# A minibinder against an Rv3235 family protein

A phenylalanine juts from a helix of our target, an Rv3235 family protein from Arthrobacter, close to an arginine-bearing loop. The site runs from this helix across to a sheet, and we approach it with a helical minibinder of 79 residues. All structures and binding changes here are computed, and none has been confirmed by measurement.

Target sequence: MSQLKGQVHRLVQAIMEALNGSRPLQQLSRWMEPELFASLQLRRALVQESQEHFGRSRPSPYADAHVQSVHAQCPTSQIVEATAVVRCRKRTRAVAIRMEARRTSWIVTALEIG

Starting binder: DFFEVLIKNSKKGVSDLDLLEDGIEEAEAKGGKYKKIAEELKKILKEAQERTYEKNAPFFERNGISPEKLKKLVYERDN

In silico complex, binder last:
């Protein structure tokens, strides 16, 4: 459980970094279902559009994001359900993540960022 | 333009609560023809908040985020 919790922590942190532009988004493509990755690409594009529109008058919604805590559980041996509390410059966010076992890895199959 | 992208992506289920609020504030400040945009974005924000809370509250609760904490994060947007 504690190793899995650490893996979720690092993954959520990487997702936040991709959304704030400090990590290449493509690094995440192998860790999530293609449709979910496509939705994340749209979200990053929206964040980029907002930065072009507002410039320095408004910070990125994901500026200075860091994961404060993670809770994870395995309803089955093939499924991970987890939540993270993520502090960003503007506010704290709740993140829900679901992962499913694949041959040699866990793949994100659902992601909700509040 | 930012408003157009924000509305289009929200209809695809890709939205951000902070960006919706930023858009509303900007559209209200501009007034005039932007009043309709502001009203559209307010409707989208309310639907996104309700979906986030109602759809996910049981998931968050069983995973350590109380309904009360989730409500604060989604609706009150505390720091």
């Amino acid at each position: 459980m504690s190793q899995l919790k650490g893996q979720v922590h690092r993954l959520v942190q990487a997702i936040m970094e991709a959304l704030n532009g400090s990590r290449p988004l493509q690094q995440l493509s192998r860790w999530m279902e293609p449709e979910l990755f496509a939705s994340l690409q749209l979200r990053r594009a929206l964040v980029q559009e907002s930065q072009e529109h507002f410039g320095r008058s408004r910070p990125s919604p994901y500026a200075d994001a860091h994961v404060q805590s993670v809770h994870a559980q395995c309803p089955t041996s093939q499924i991970v359900e987890a939540t993270a509390v993520v502090r960003c410059r503007k506010r704290t966010r709740a993140v829900a993540i679901r992962m499913e076992a694949r041959r040699t890895s866990w793949i994100v199959t659902a992601l909700e960022i509040g | 333009d930012f408003f157009e992208v924000l509305i289009k992506n929200s209809k695809k289920g890709v939205s951000d609560l902070d960006l919706l609020e930023d858009g509303i504030e900007e559209a209200e400040a501009k007034g005039g023809k932007y009043k309709k945009i502001a009203e559209e974005l307010k409707k989208i924000l309310k639907e996104a908040q309700e979906r986030t809370y109602e759809k996910n509250a049981p998931f968050f609760e069983r995973n350590g985020i109380s309904p009360e904490k989730l409500k604060k994060l989604v609706y009150e947007r505390d720091n």

Each candidate alters the reference, our best design so far. Substitutions are always in the binder.

## Helix 1 and the charged contacts

Binder K12, in helix 1, only grazes target L42. Which direction does affinity move with K12E?

Prediction: nowhere much. Glutamate grazes L42 too, so charge probably matters little at this fringe position.

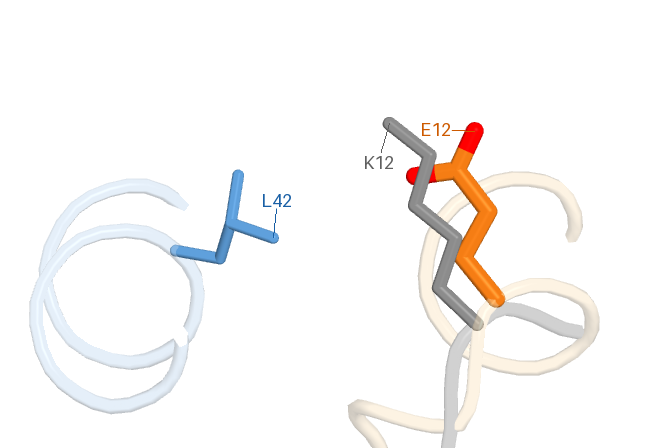
K12E beside target L42, with the old side chain gray, the new one orange and target residues blue. Here and below, any dashes link polar atoms that lie close in one sampled model; only those that persist from model to model count as bonds in the text.

Binder R77, in the tail, lies against target R91 despite their like charges. Would R77K hurt binding?

Prediction: no, likely no real effect. Lysine finds no lasting partner, while binder D78 gains a salt bridge to target R87.

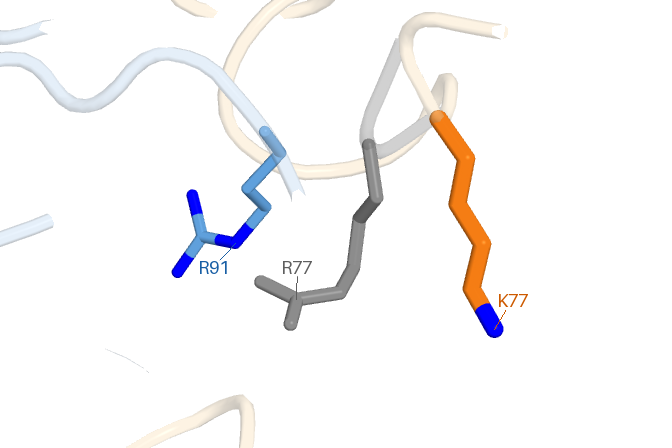
R77K near target R91.

Binder D18, in helix 2, touches target P61 and forms salt bridges with R91 and R93. Is D18Y a better binder, worse, or equivalent?

Prediction: equivalent. Tyrosine rests against all of these residues, and its broad ring may compensate for the lost charge pairing.

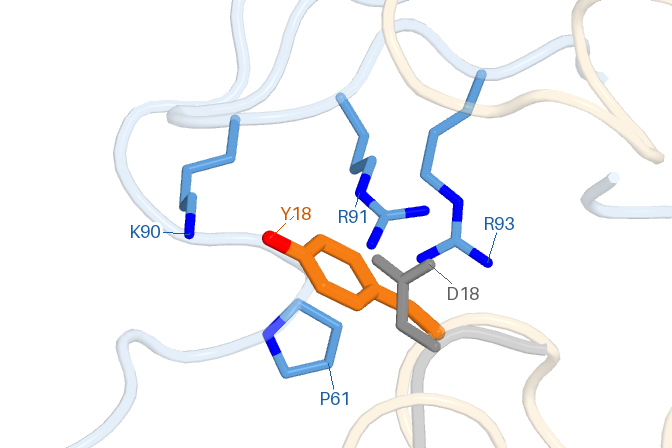
D18Y among target P61, R91 and R93.

Binder F2, in helix 1, covers target E49, S50, H53 and F54. With F2E, is binding tightened or loosened?

Prediction: loosened, and greatly. Glutamate keeps only H53 and F54. Losing the ring probably uncovers this patch, and a negative charge near E49 may add to the cost.

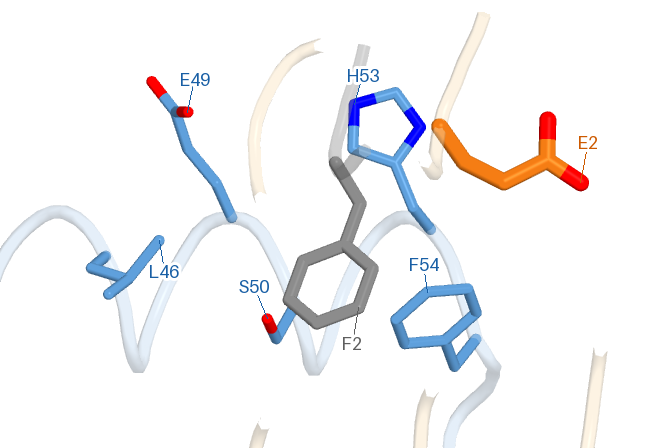
F2E beside target E49, S50, H53 and F54.

## The loop, its neighbors and the sheet

In the loop after helix 1, binder V14 touches target S39, L42 and R43. Binder D16 pairs with R43 and R93, touches P61 and hydrogen-bonds to Y62. Does V14A+D16G make a weaker binder?

Prediction: yes, weaker. Alanine keeps L42 and makes a backbone hydrogen bond to R43, but glycine merely brushes R43. Lost packing, lost polar bonds or a floppier loop could each be responsible.

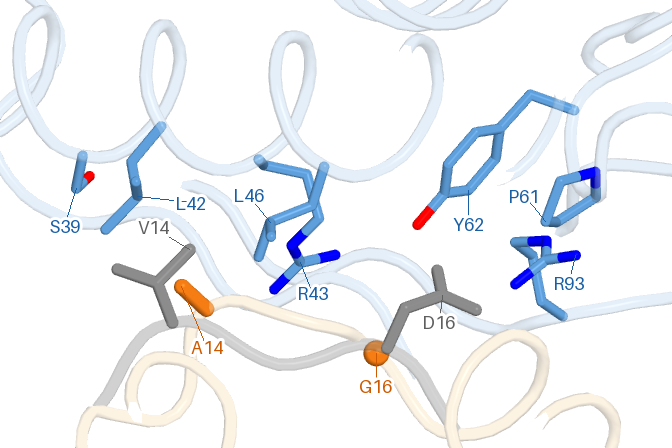
V14A+D16G near target L42, R43, Y62 and R93.

Binder F59, in helix 3, lies on E81, T83 and A96 of the target's sheet. Is F59L affinity-enhancing, affinity-reducing or neutral?

Prediction: neutral. Leucine retains only E81, suggesting that the ring's extra reach contributes little.

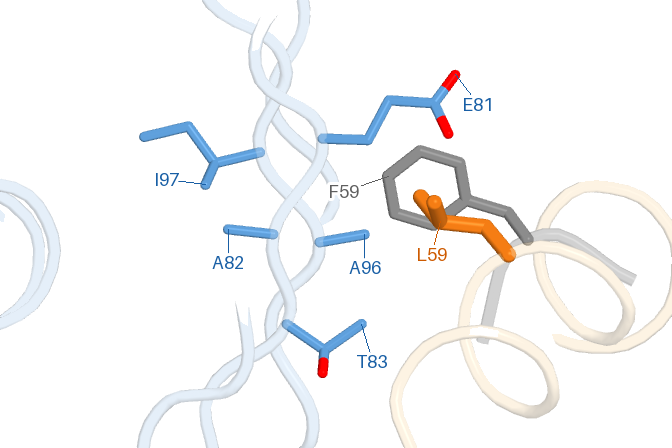
F59L over target E81, T83 and A96.

Binder D22, in helix 2, touches target F54 and makes salt bridges to R58 and K90. Which way does D22N move affinity?

Prediction: it stays about level. Similarly shaped asparagine still touches F54 and hydrogen-bonds to R58, which apparently suffices.

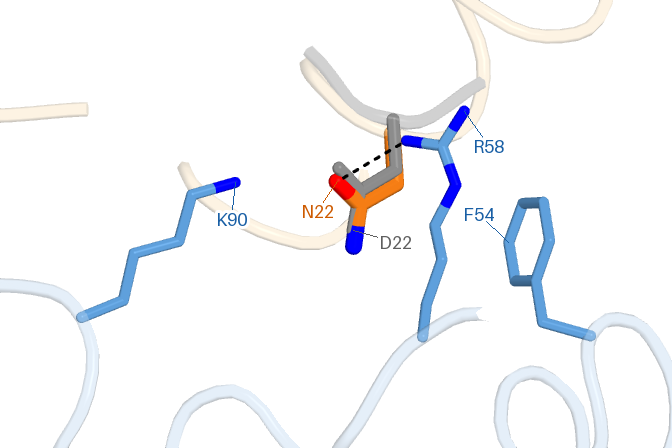
D22N with target F54, R58 and K90.

In helix 3, binder F60 covers target T83 and A94 through A96, while N63 touches E81 and hydrogen-bonds to Q73 and T83. Would F60Q+N63S hurt?

Prediction: no, hardly any change. Glutamine just skims T83, and serine meets H71 instead. New contacts elsewhere, including binder E26 with target H53, might offset the losses, but the tolerance is not well explained.

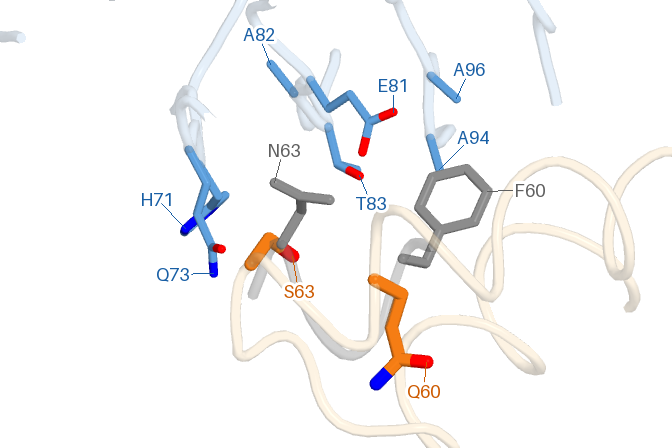
F60Q+N63S near target H71, Q73, T83 and A94.

## The ends of the binder chain

Binder F3, in helix 1, makes only glancing contact with target H53. How would you rate F3R: better, worse or equivalent?

Prediction: a far worse binder, with no reliable bound arrangement. So small a contact cannot explain this; perhaps the ring supports the binder's own fold.

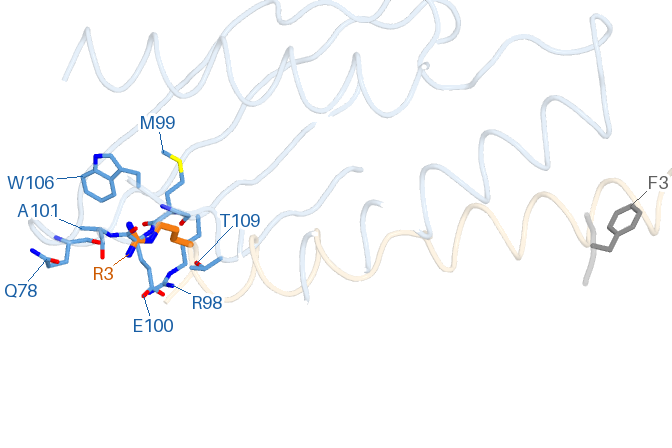
F3R laid onto the earlier design's pose, with target residues including R98, M99 and W106.

Return to binder F2, spread over target E49, S50, H53 and F54. Does F2T tighten binding or loosen it?

Prediction: loosened, by the look of it, though less than with glutamate. Threonine also reaches only H53 and F54. Since it is uncharged, the missing ring is the likely shared cause.

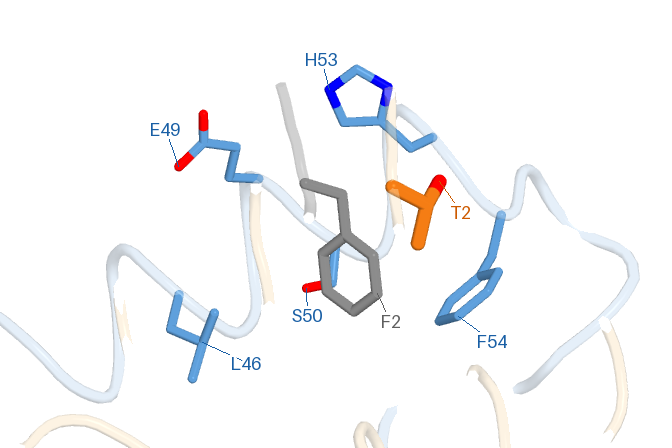
F2T beside target E49, S50, H53 and F54.

Binder D78, in the tail, brushes target R91. Might D78W weaken binding?

Prediction: not weaker, just equivalent. Tryptophan also only brushes R91, apparently finding nowhere to bury its bulk.

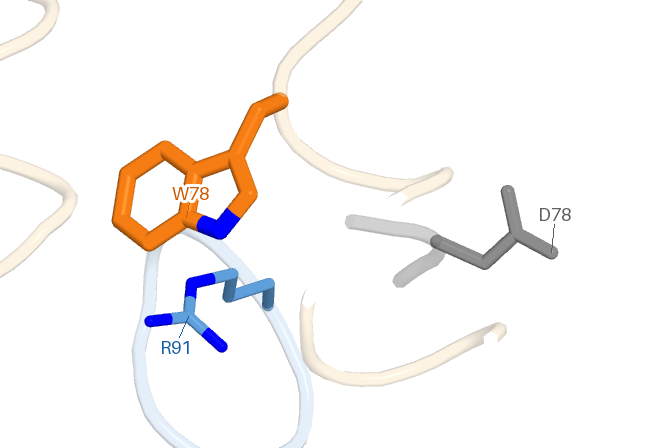
D78W near target R91, with the old binder laid onto the new pose.

The binder's terminal N79 grazes target R87. Would you class N79M as enhancing, reducing or neutral?

Prediction: neutral. Methionine holds no lasting contact, as might be expected at a loose chain end.

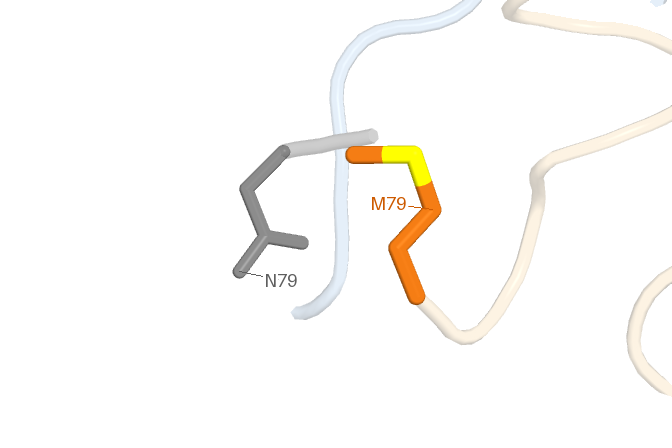
N79M, with the old binder laid onto the new pose and no target residue near enough to draw.

## Around target R91

Consider again binder D18, which touches target P61 and pairs with R91 and R93. Where does affinity go with D18P?

Prediction: sharply downward. Proline touches P61, Y62 and R93. Tyrosine gave up the same salt bridges harmlessly, so the likelier culprit is proline's constrained backbone or its failure to reach R91.

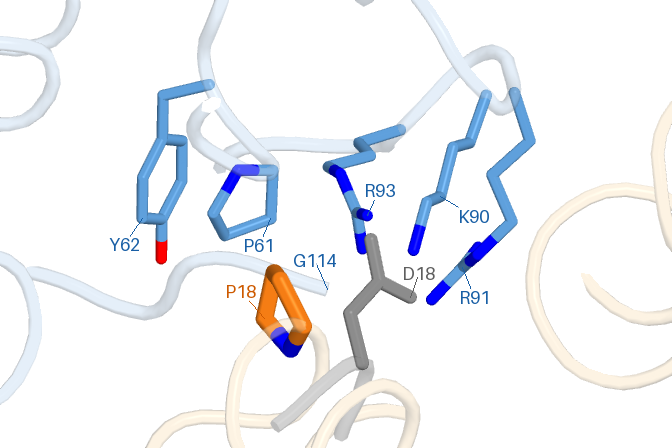
D18P among target P61, Y62, R91 and R93.

In helix 4, binder K69 skims target V85, while L73 rests on T92 and A94 and hydrogen-bonds through backbone to R91. Would K69R+L73P hurt?

Prediction: yes, it hurts. Neither new residue keeps steady hold of the target. Proline may disrupt the helix and its packing, although the substitutions are not tested apart.

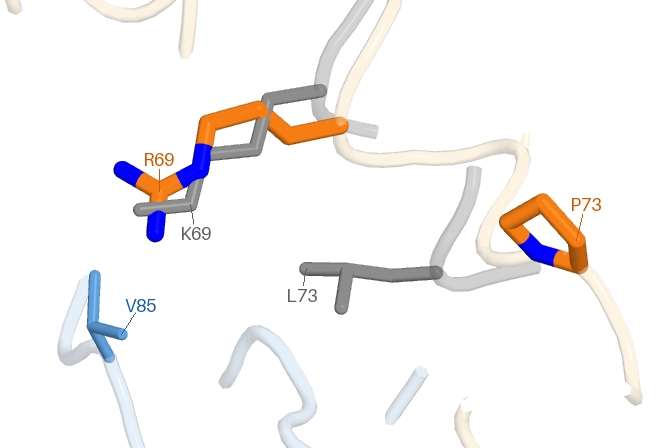
K69R+L73P near target V85, with the old binder laid onto the new pose.

## Along the target's helix and sheet

The reference is still the starting design. Its N9, in helix 1, scarcely reaches target L42 and L46. Is N9Y better, worse or equivalent?

Prediction: a better binder, and the new reference. Tyrosine settles against L42, A45 and L46, a nonpolar patch that plausibly suits a ring better than a small amide. Binder E26 also gains a hydrogen bond to target H53.

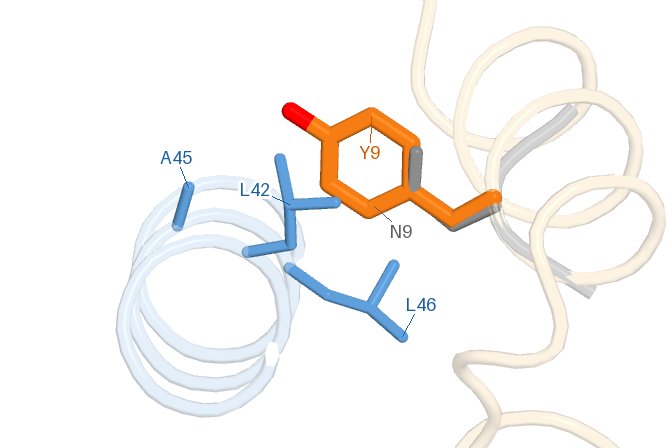
N9Y beside target L42, A45 and L46.

That E26, in helix 2, lies against both H53 and F54 of the target. With E26D, is binding tightened or loosened?

Prediction: tightened, so the reference now carries N9Y+E26D. Aspartate keeps the H53 hydrogen bond and the F54 contact, and binder L17 picks up target G114. A shorter side chain may be cheaper to immobilize, but the contacts offer no clear explanation.

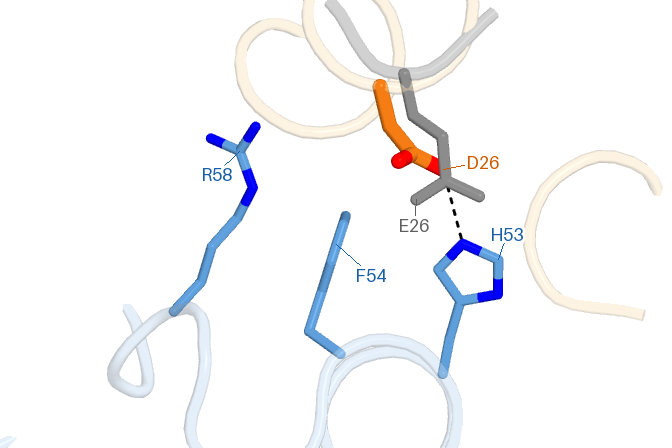
E26D near target H53, F54 and R58.

In helix 1, binder V5 touches target E49, and Y9 now rests on L42 and L46. Does V5I+Y9M give a weaker binder?

Prediction: no, an equivalent one, and the reference stands. Isoleucine keeps E49, and methionine keeps L42. Position 9 may need nonpolar bulk more than a ring, though V5I could mask a loss.

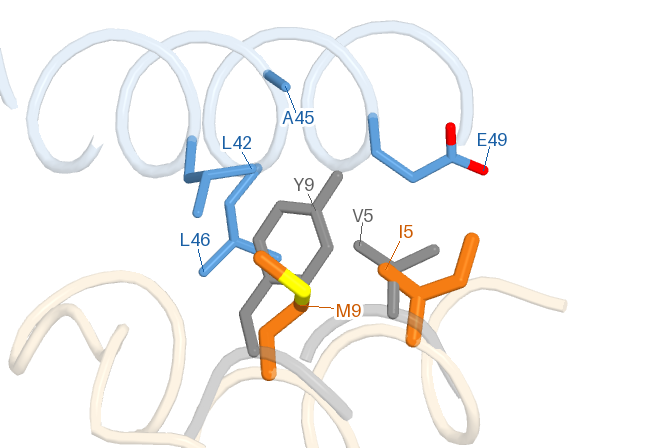
V5I+Y9M along target L42, A45, L46 and E49.

Binder E21, in helix 2, has no regular target partner. Is E21R enhancing, reducing or neutral?

Prediction: neutral. Arginine comes near the like-charged target R91, but solvent exposure probably softens any repulsion.

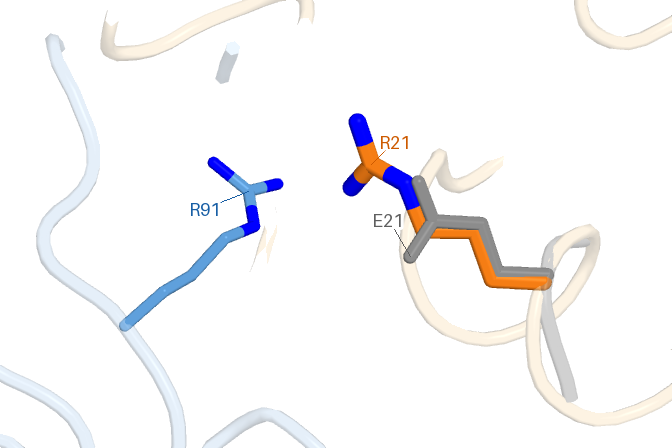
E21R near target R91.

Binder K8, in helix 1, makes no lasting target contact, and N56, in helix 3, touches target E112. In which direction does K8E+N56M move affinity?

Prediction: upward, and both substitutions join the reference. E8 stays clear of the target, whereas M56 spreads over A94, V95, A96, E112 and I113, as binder F60 gives up V95 and A96. Methionine filling this largely nonpolar surface is a plausible cause, but K8E's share cannot be separated.

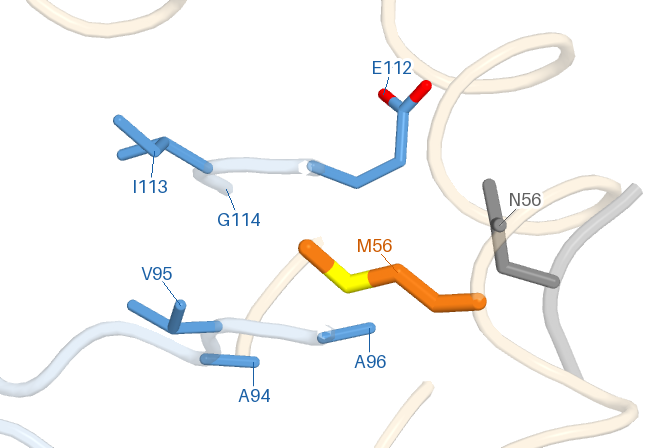
N56M, from K8E+N56M, over target A94, V95, A96, E112 and I113.

## What this target wants

The best design carries K8E+N9Y+E26D+N56M. It is predicted to bind far better than the start, with a confidently modelled interface.

Final binder: DFFEVLIEYSKKGVSDLDLLEDGIEDAEAKGGKYKKIAEELKKILKEAQERTYEKMAPFFERNGISPEKLKKLVYERDN

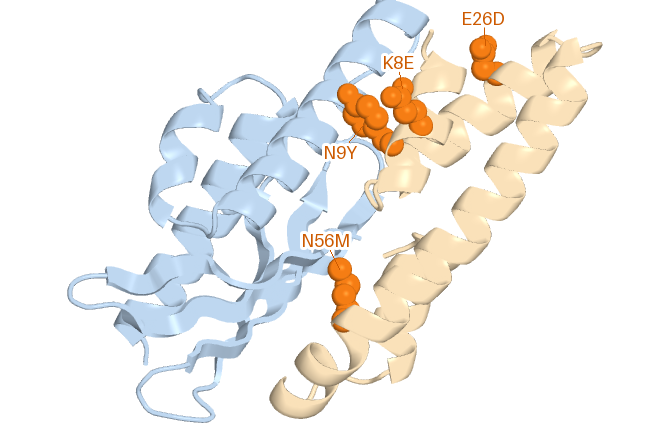
The whole final complex, with the target pale blue, the binder pale orange and the changed side chains as orange spheres.

Along the target's helix, the predictions favor an aromatic ring at binder position 2 by H53 and F54, a large, mostly nonpolar residue at 9 over L42 and L46, and a short acid at 26 beside H53. They also favor keeping F3, and the loop pair V14 and D16 around target R43.

On the target's sheet, they favor methionine at binder position 56, seen only together with E8, and keeping L73 against T92 and A94. Binder positions 59, 60 and 63 tolerate the smaller residues tried, the salt bridges at 18 and 22 appear replaceable, and the tail substitutions offer no gain.

The changes to avoid, by these predictions, are small or charged residues at binder position 2, arginine at 3, trimming 14 and 16 together, and proline at 18 or, probably, at 73.